# Fitting a helical minibinder to a YCII-related domain

The site on this YCII-related domain-containing protein posed a mixed chemical problem. Its strands displayed histidines, tyrosines and aliphatic side chains, with a nonpolar loop and charged groups nearby. A binder had to cover the greasy surface while leaving polar atoms with partners or access to water. All structures and outcomes here came from computational prediction rather than measurement, and real binding may differ.

Target sequence: MYLVHAALQPVPPGRPLPADARELLRSAVRPEDRVEHVVVHPEAFPDPVLGVYLLADSLAAAESRTAGFCRRALATVPEFAGWTATKVAAPLVTPFYERLLSAPAGPGRNGPGTFPSS

Starting binder: PTPEELRTIRLMVEDMLDYEKELKRRGINDFMERVERVLKANRVSPEHTRAFYAILAQLAKERGL

This is the structural model for those sequences.
Amino acid sequence: MYLVHAALQPVPPGRPLPADARELLRSAVRPEDRVEHVVVHPEAFPDPVLGVYLLADSLAAAESRTAGFCRRALATVPEFAGWTATKVAAPLVTPFYERLLSAPAGPGRNGPGTFPSS
Amino acid sequence: PTPEELRTIRLMVEDMLDYEKELKRRGINDFMERVERVLKANRVSPEHTRAFYAILAQLAKERGL
Repeated sequence: MYLVHAALQPVPPGRPLPADARELLRSAVRPEDRVEHVVVHPEAFPDPVLGVYLLADSLAAAESRTAGFCRRALATVPEFAGWTATKVAAPLVTPFYERLLSAPAGPGRNGPGTFPSS
Repeated sequence: PTPEELRTIRLMVEDMLDYEKELKRRGINDFMERVERVLKANRVSPEHTRAFYAILAQLAKERGL
């Protein structure tokens, strides 16, 4: 089981998270997401943080699955209209410039280029 | 750990404490086993793991857990 964080950013900036953001995001979970628990940190700085506990075959797969979940949930839950998820990564694991995090098999298509980014 | 790393570790501790509340509500009593699995799966270093458990113990004490 893996923990992945994502920063939640509204467009335009400055809007608070929806009321019951955690429950709304939990309601968007499907069985195929393999999500065990969803946590929201509305007071996190600089942006609110979404925490996702999920089952995956690797850390890179966990990050890719979480990114896919975020895109779907924020697109389908009306209260999250105009919200985006960024910085989708496992906390503390990122040995900066990790190409494996930016090139998973899933929806992580626009990583910071290839693995030799520095 | 750096101050930024400690802030992140505190968020992870808060994540796990929130998960504990949910597990307790469901009658599930394997919280510490789940903590160990996540820290291992996420490849948290021994140094960061020690800081995690120290912060977890501090917050649990402060909150009467």

The binder had three helices, the first supplying most of the interface. Each variant was made from, and compared with, the best design so far, called the working design.

## 1. Y19->E

The binder's Y19, in helix 1, rested against target M1, H37 and Y53. With glutamate there, predicted binding was far worse. E19 reached only H37, and binder D18 and E22 lost their contacts with that histidine. The broad aromatic ring probably both covered this patch and steadied its neighbors.

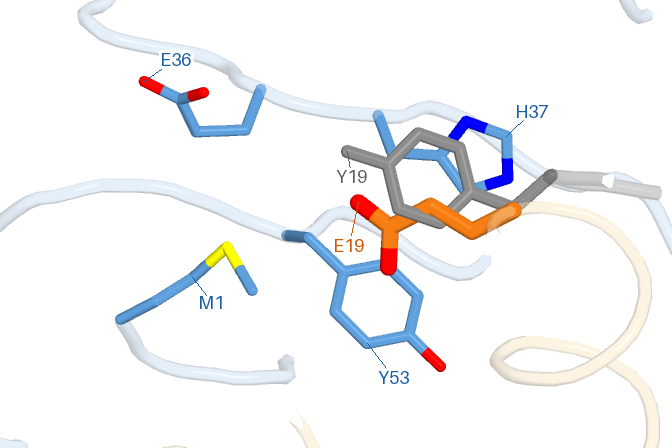
Y19->E, with the old side chain in gray, the new in orange, and target M1, E36, H37 and Y53 in blue. Only one of the repeated predictions is pictured each time, with dashes for its possible hydrogen bonds; the text goes by what most predictions agree on, which may be fewer bonds.

## 2. E5->D

Near the start of helix 1, binder E5 lay against target L92. Shortening it to aspartate left predicted binding about the same, and the swap was not kept. D5 only grazed the leucine, suggesting that close packing was dispensable here, at least with the charge preserved.

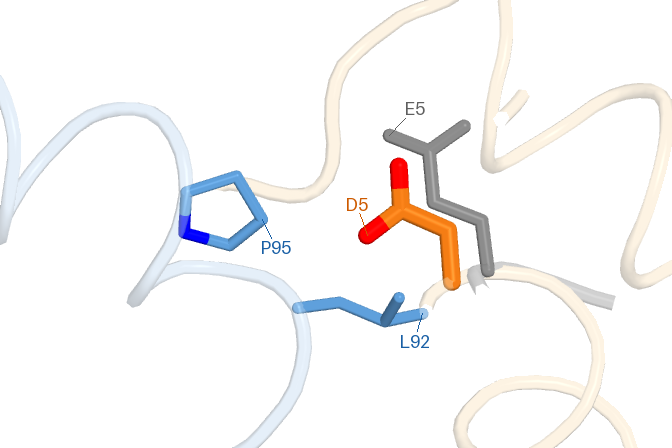
E5->D beside target L92 and P95.

## 3. I9->R

One turn along, binder I9 also met target L92. This swap was expected to hurt. Arginine found no stable partner, although binder R7 and L11 gained contacts with target F45 and V49, respectively. A flexible, charged side chain was probably a poor substitute for compact hydrocarbon beside a leucine.

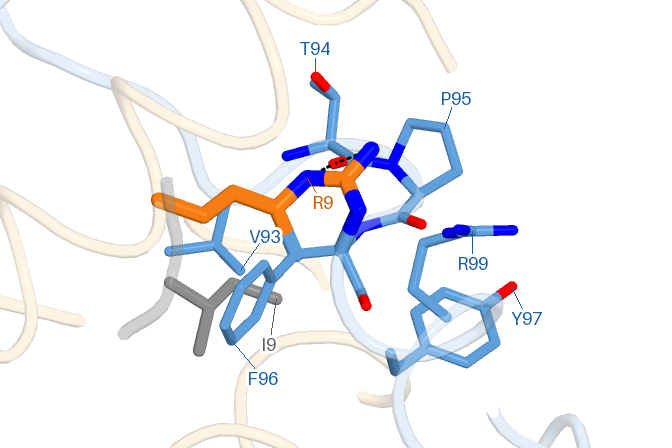
I9->R, with the old binder overlaid on the new pose, near target V93, T94, P95, F96, Y97 and R99.

## 4. E22->N + R34->A

Binder E22, in helix 1, formed a salt bridge with target R26 and touched target H37, while binder R34, in helix 2, touched target M1. The variant was predicted to bind worse. N22 kept the histidine contact without the salt bridge, and A34 had no lasting contact. Either loss could have contributed.

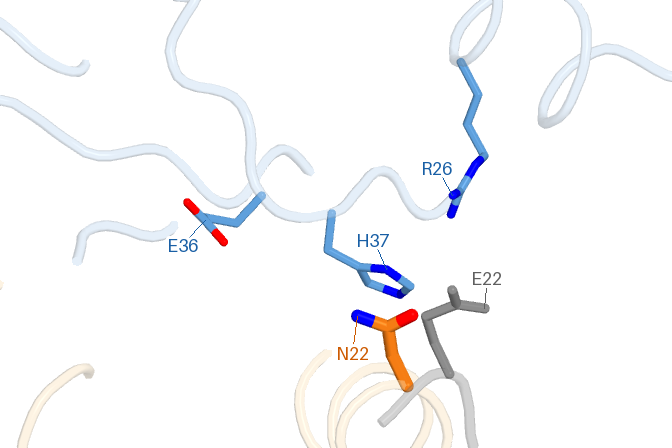
E22->N with target R26, E36 and H37.

## 5. L11->P + M12->L

In helix 1, binder L11 covered target H41 and A44, and binder M12 spanned target L3, P91 and L92. Together the swaps were expected to hurt. P11 scarcely reached H41, and the new leucine missed L3. Hydrogen bonds from binder D15 to target H5 and binder M16 to target Y53 also disappeared. Proline, which lacks a backbone NH, may have distorted the helix, but its effect was not isolated.

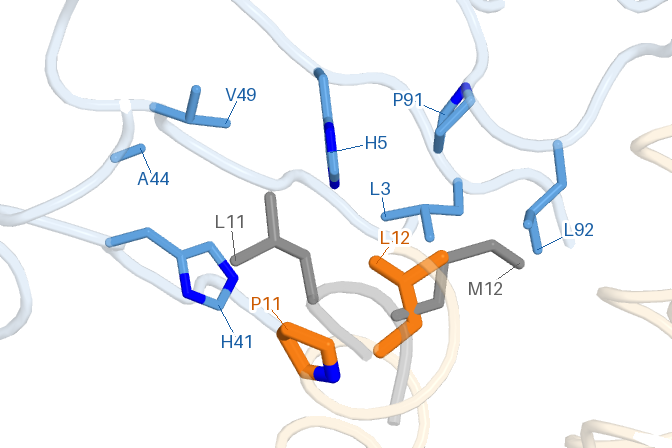
L11->P + M12->L among target L3, H5, H41, A44, V49, P91 and L92.

## 6. V38->I

From helix 2, binder V38 contacted target M1 and Y53. The isoleucine variant was predicted to bind better and became the working design. I38 had the same partners, while binder R34 drew back from M1. The extra carbon plausibly filled the space beside these largely nonpolar side chains more snugly.

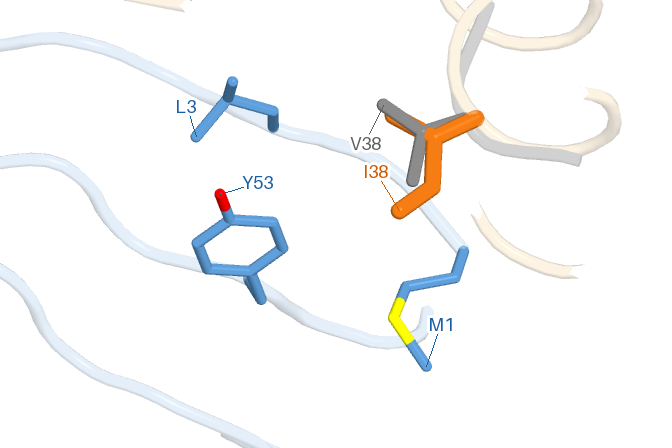
V38->I beside target M1, L3 and Y53.

## 7. E22->D

In the new working design, binder E22 leaned on target H37. Aspartate was expected to hurt binding. It preserved both the contact and the charge, so the contacts offered no clear explanation. Glutamate's longer reach may have placed the carboxylate more favorably.

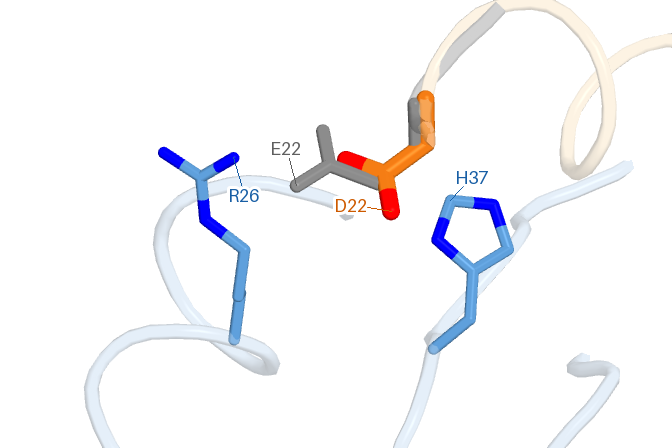
E22->D with target R26 and H37.

## 8. R26->P + R43->K

The binder's own R26, late in helix 1, brushed target E36, and its loop residue R43 had no regular partner. The prediction was for far worse binding. Neither replacement engaged the target, and binder I38 lost target M1. Proline in a helix seemed the likelier cause than a conservative loop swap, though neither was tried alone.

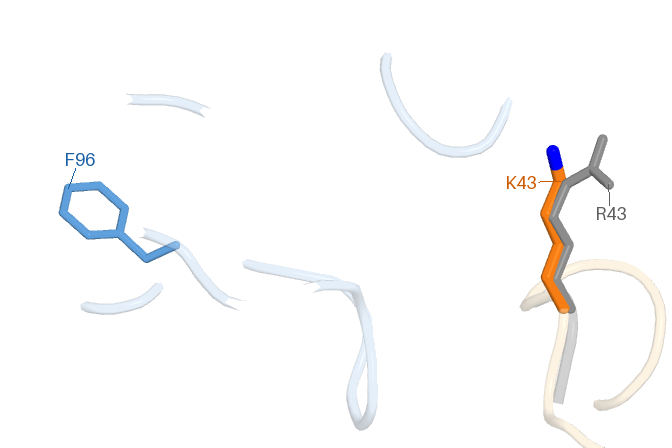
R43->K near target F96.

## 9. E22->Q

This swap turned binder E22, which lay against target H37, into an amide of similar length. The variant was predicted to bind worse, even though Q22 kept that contact and added hydrogen bonds to H37 and the backbone of target E36. Taken with the aspartate and asparagine variants, this suggested that both length and negative charge mattered.

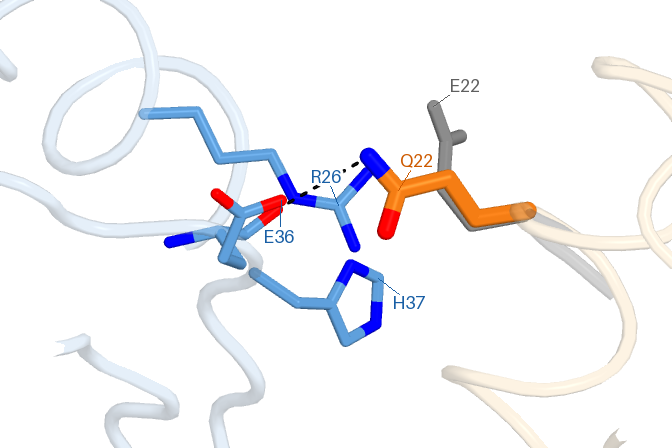
E22->Q with target R26, E36 and H37.

## 10. V44->L

Binder V44, in the loop between helices 2 and 3, made only glancing contact with target L92. Leucine was expected to hurt greatly. It skimmed target P91 and L92, a change too small to explain the result. The loop's shape may have depended on the smaller, beta-branched valine.

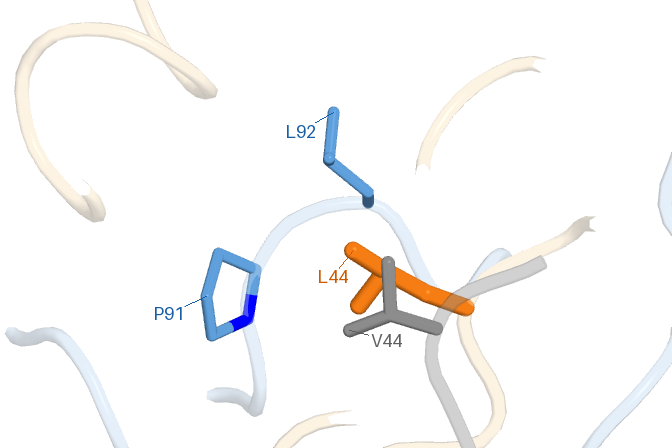
V44->L beside target P91 and L92.

## 11. E14->A

In helix 1, binder E14 sat just within reach of target H41. Alanine made no appreciable difference to predicted binding and was not carried forward. The contact stayed marginal, implying that this carboxylate contributed little to recognition.

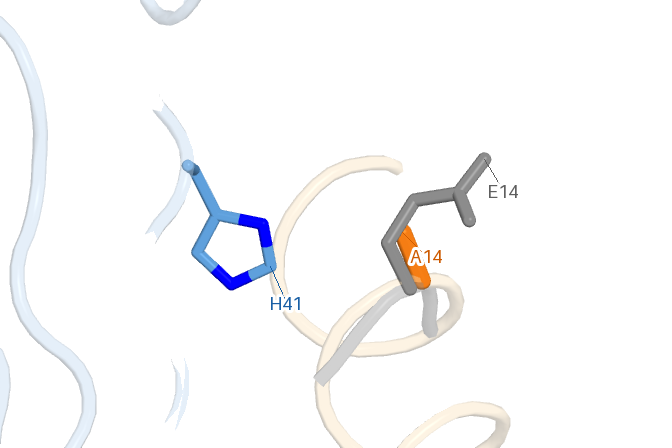
E14->A near target H41.

## 12. R37->G

Binder R37, in helix 2, lightly touched target M1. With glycine, the design was predicted to bind worse. The faint contact persisted, so the cause may have lain within the binder, since glycine's flexibility tends to destabilize helices.

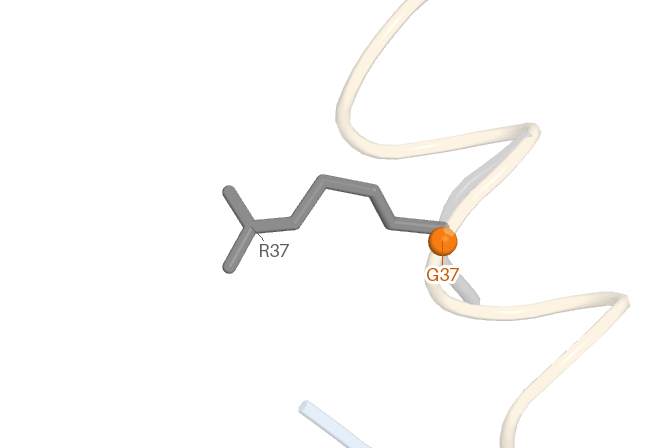
R37->G, with no target residue near enough to be drawn.

## 13. E5->A

Binder E5, lying against target L92, was here trimmed to a methyl group. The swap was expected to hurt severely. A5 only grazed L92, binder V44 gained contact with that leucine, and binder D15 lost target L3. Aspartate had loosened the same packing without penalty, so the missing charge was the likelier cause. Acidic residues often stabilize the N-terminal end of a helix.

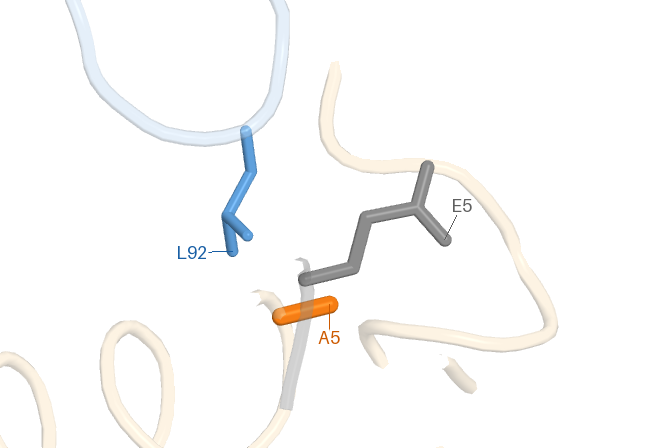
E5->A beside target L92.

## 14. M16->F + L56->F

Binder M16, in helix 1, met target Y53 through packing and a backbone hydrogen bond, whereas binder L56, in helix 3, had no consistent target contact. This variant was predicted to bind far better, and both swaps joined I38 in the working design.

F16 kept both interactions, F56 remained off the interface, and binder D15 lost its packing against target H41. A rigid aromatic ring may have suited the tyrosine better than flexible methionine, while F56 may have firmed the helical bundle. The gain could not be assigned to either alone.

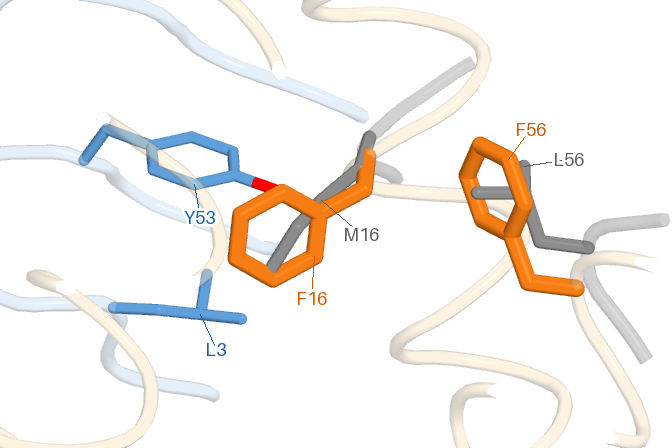
M16->F + L56->F with target L3 and Y53.

## 15. L11->H

Binder L11 now nestled against target H41, A44 and V49. Histidine was expected to hurt. It retained H41 and A44 but missed V49, while binder E14 gained contact with H41. A flat, polar ring probably matched this partly aliphatic patch less well than leucine, consistent with the lost packing in the earlier proline variant.

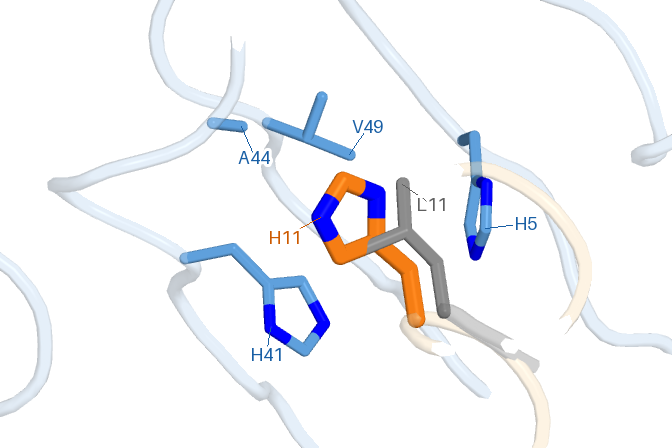
L11->H, with the old binder superimposed on the new pose, among target H5, H41, A44 and V49.

## 16. R34->M

By this stage, binder R34 only skirted target M1 and E36. Methionine was expected neither to help nor to hurt, and arginine stayed. M34 made no firm contact. Binder Y19 shifted from E36 to M1, binder D15 gained target V39, and binder R26 lost its salt bridge to E36. These changes may have been minor or have offset one another.

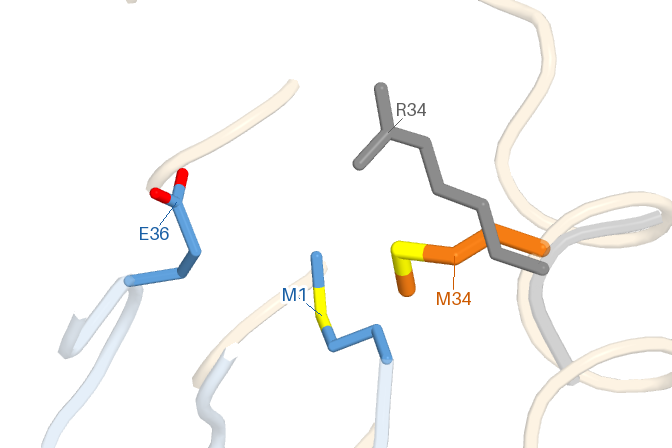
R34->M near target M1 and E36.

## 17. F16->M + I38->V

Binder F16 and I38 both touched target Y53, with I38 also reaching target M1. Restoring their starting residues while retaining F56 gave a variant predicted to bind far worse. M16 and V38 kept those packing partners, but the backbone hydrogen bonds linking binder positions 15 and 16 to Y53 were lost. F56 apparently could not sustain the gains alone, which pointed to the fit around the tyrosine without separating the two reversions.

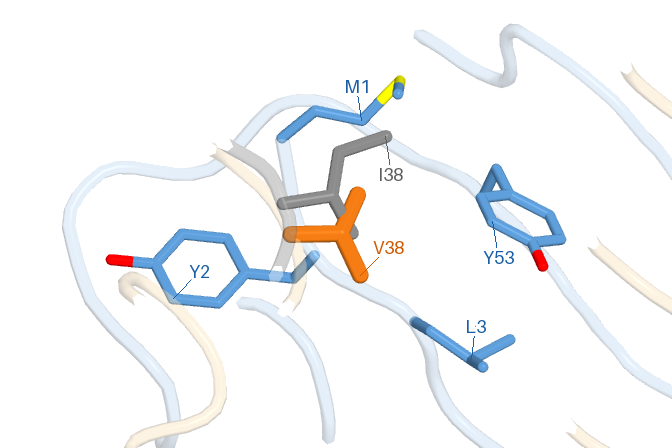
I38->V with target M1, Y2, L3 and Y53.

## The resulting design

The best design was variant 14, carrying M16->F + V38->I + L56->F. It was predicted to bind far better than the starting binder, and its interface was modelled with confidence.

Final sequence: PTPEELRTIRLMVEDFLDYEKELKRRGINDFMERVERILKANRVSPEHTRAFYAIFAQLAKERGL

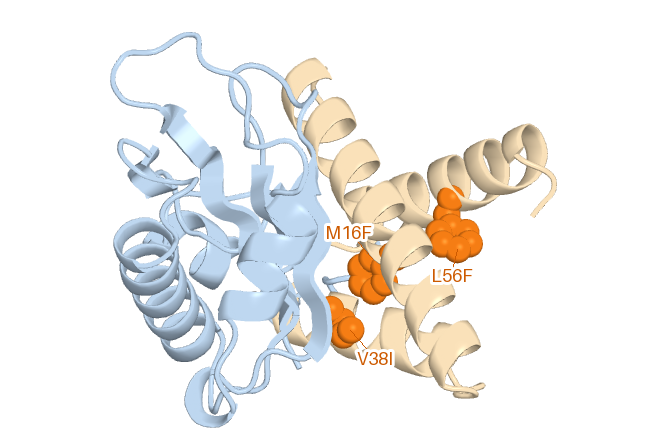
The whole final complex, with the target in pale blue, the binder in pale orange, and side chains that differ from the start as orange spheres.

## What this target wanted

The predictions favored substantial aromatic and aliphatic side chains around target Y53: binder F16, Y19 and I38, with F56 accompanying them away from the interface. In the preferred model, binder T8, I9 and M12 covered the target's P91 and L92 loop, and binder L11 supplied hydrocarbon to target A44 and V49.

Polar partners completed that model. Binder D15 hydrogen-bonded to target H5 and H41, binder D18 paired with target R22 and H37, and binder N42 bonded to the backbone of target L3, although none of these three was varied. Among the acids that were, the predictions favored glutamate specifically at binder position 22 and either acid at position 5, while position 14 tolerated alanine.

They disfavored charged or polar replacements at binder positions 9, 11 and 19, leucine at loop position 44, and variants that placed proline or glycine in a helix.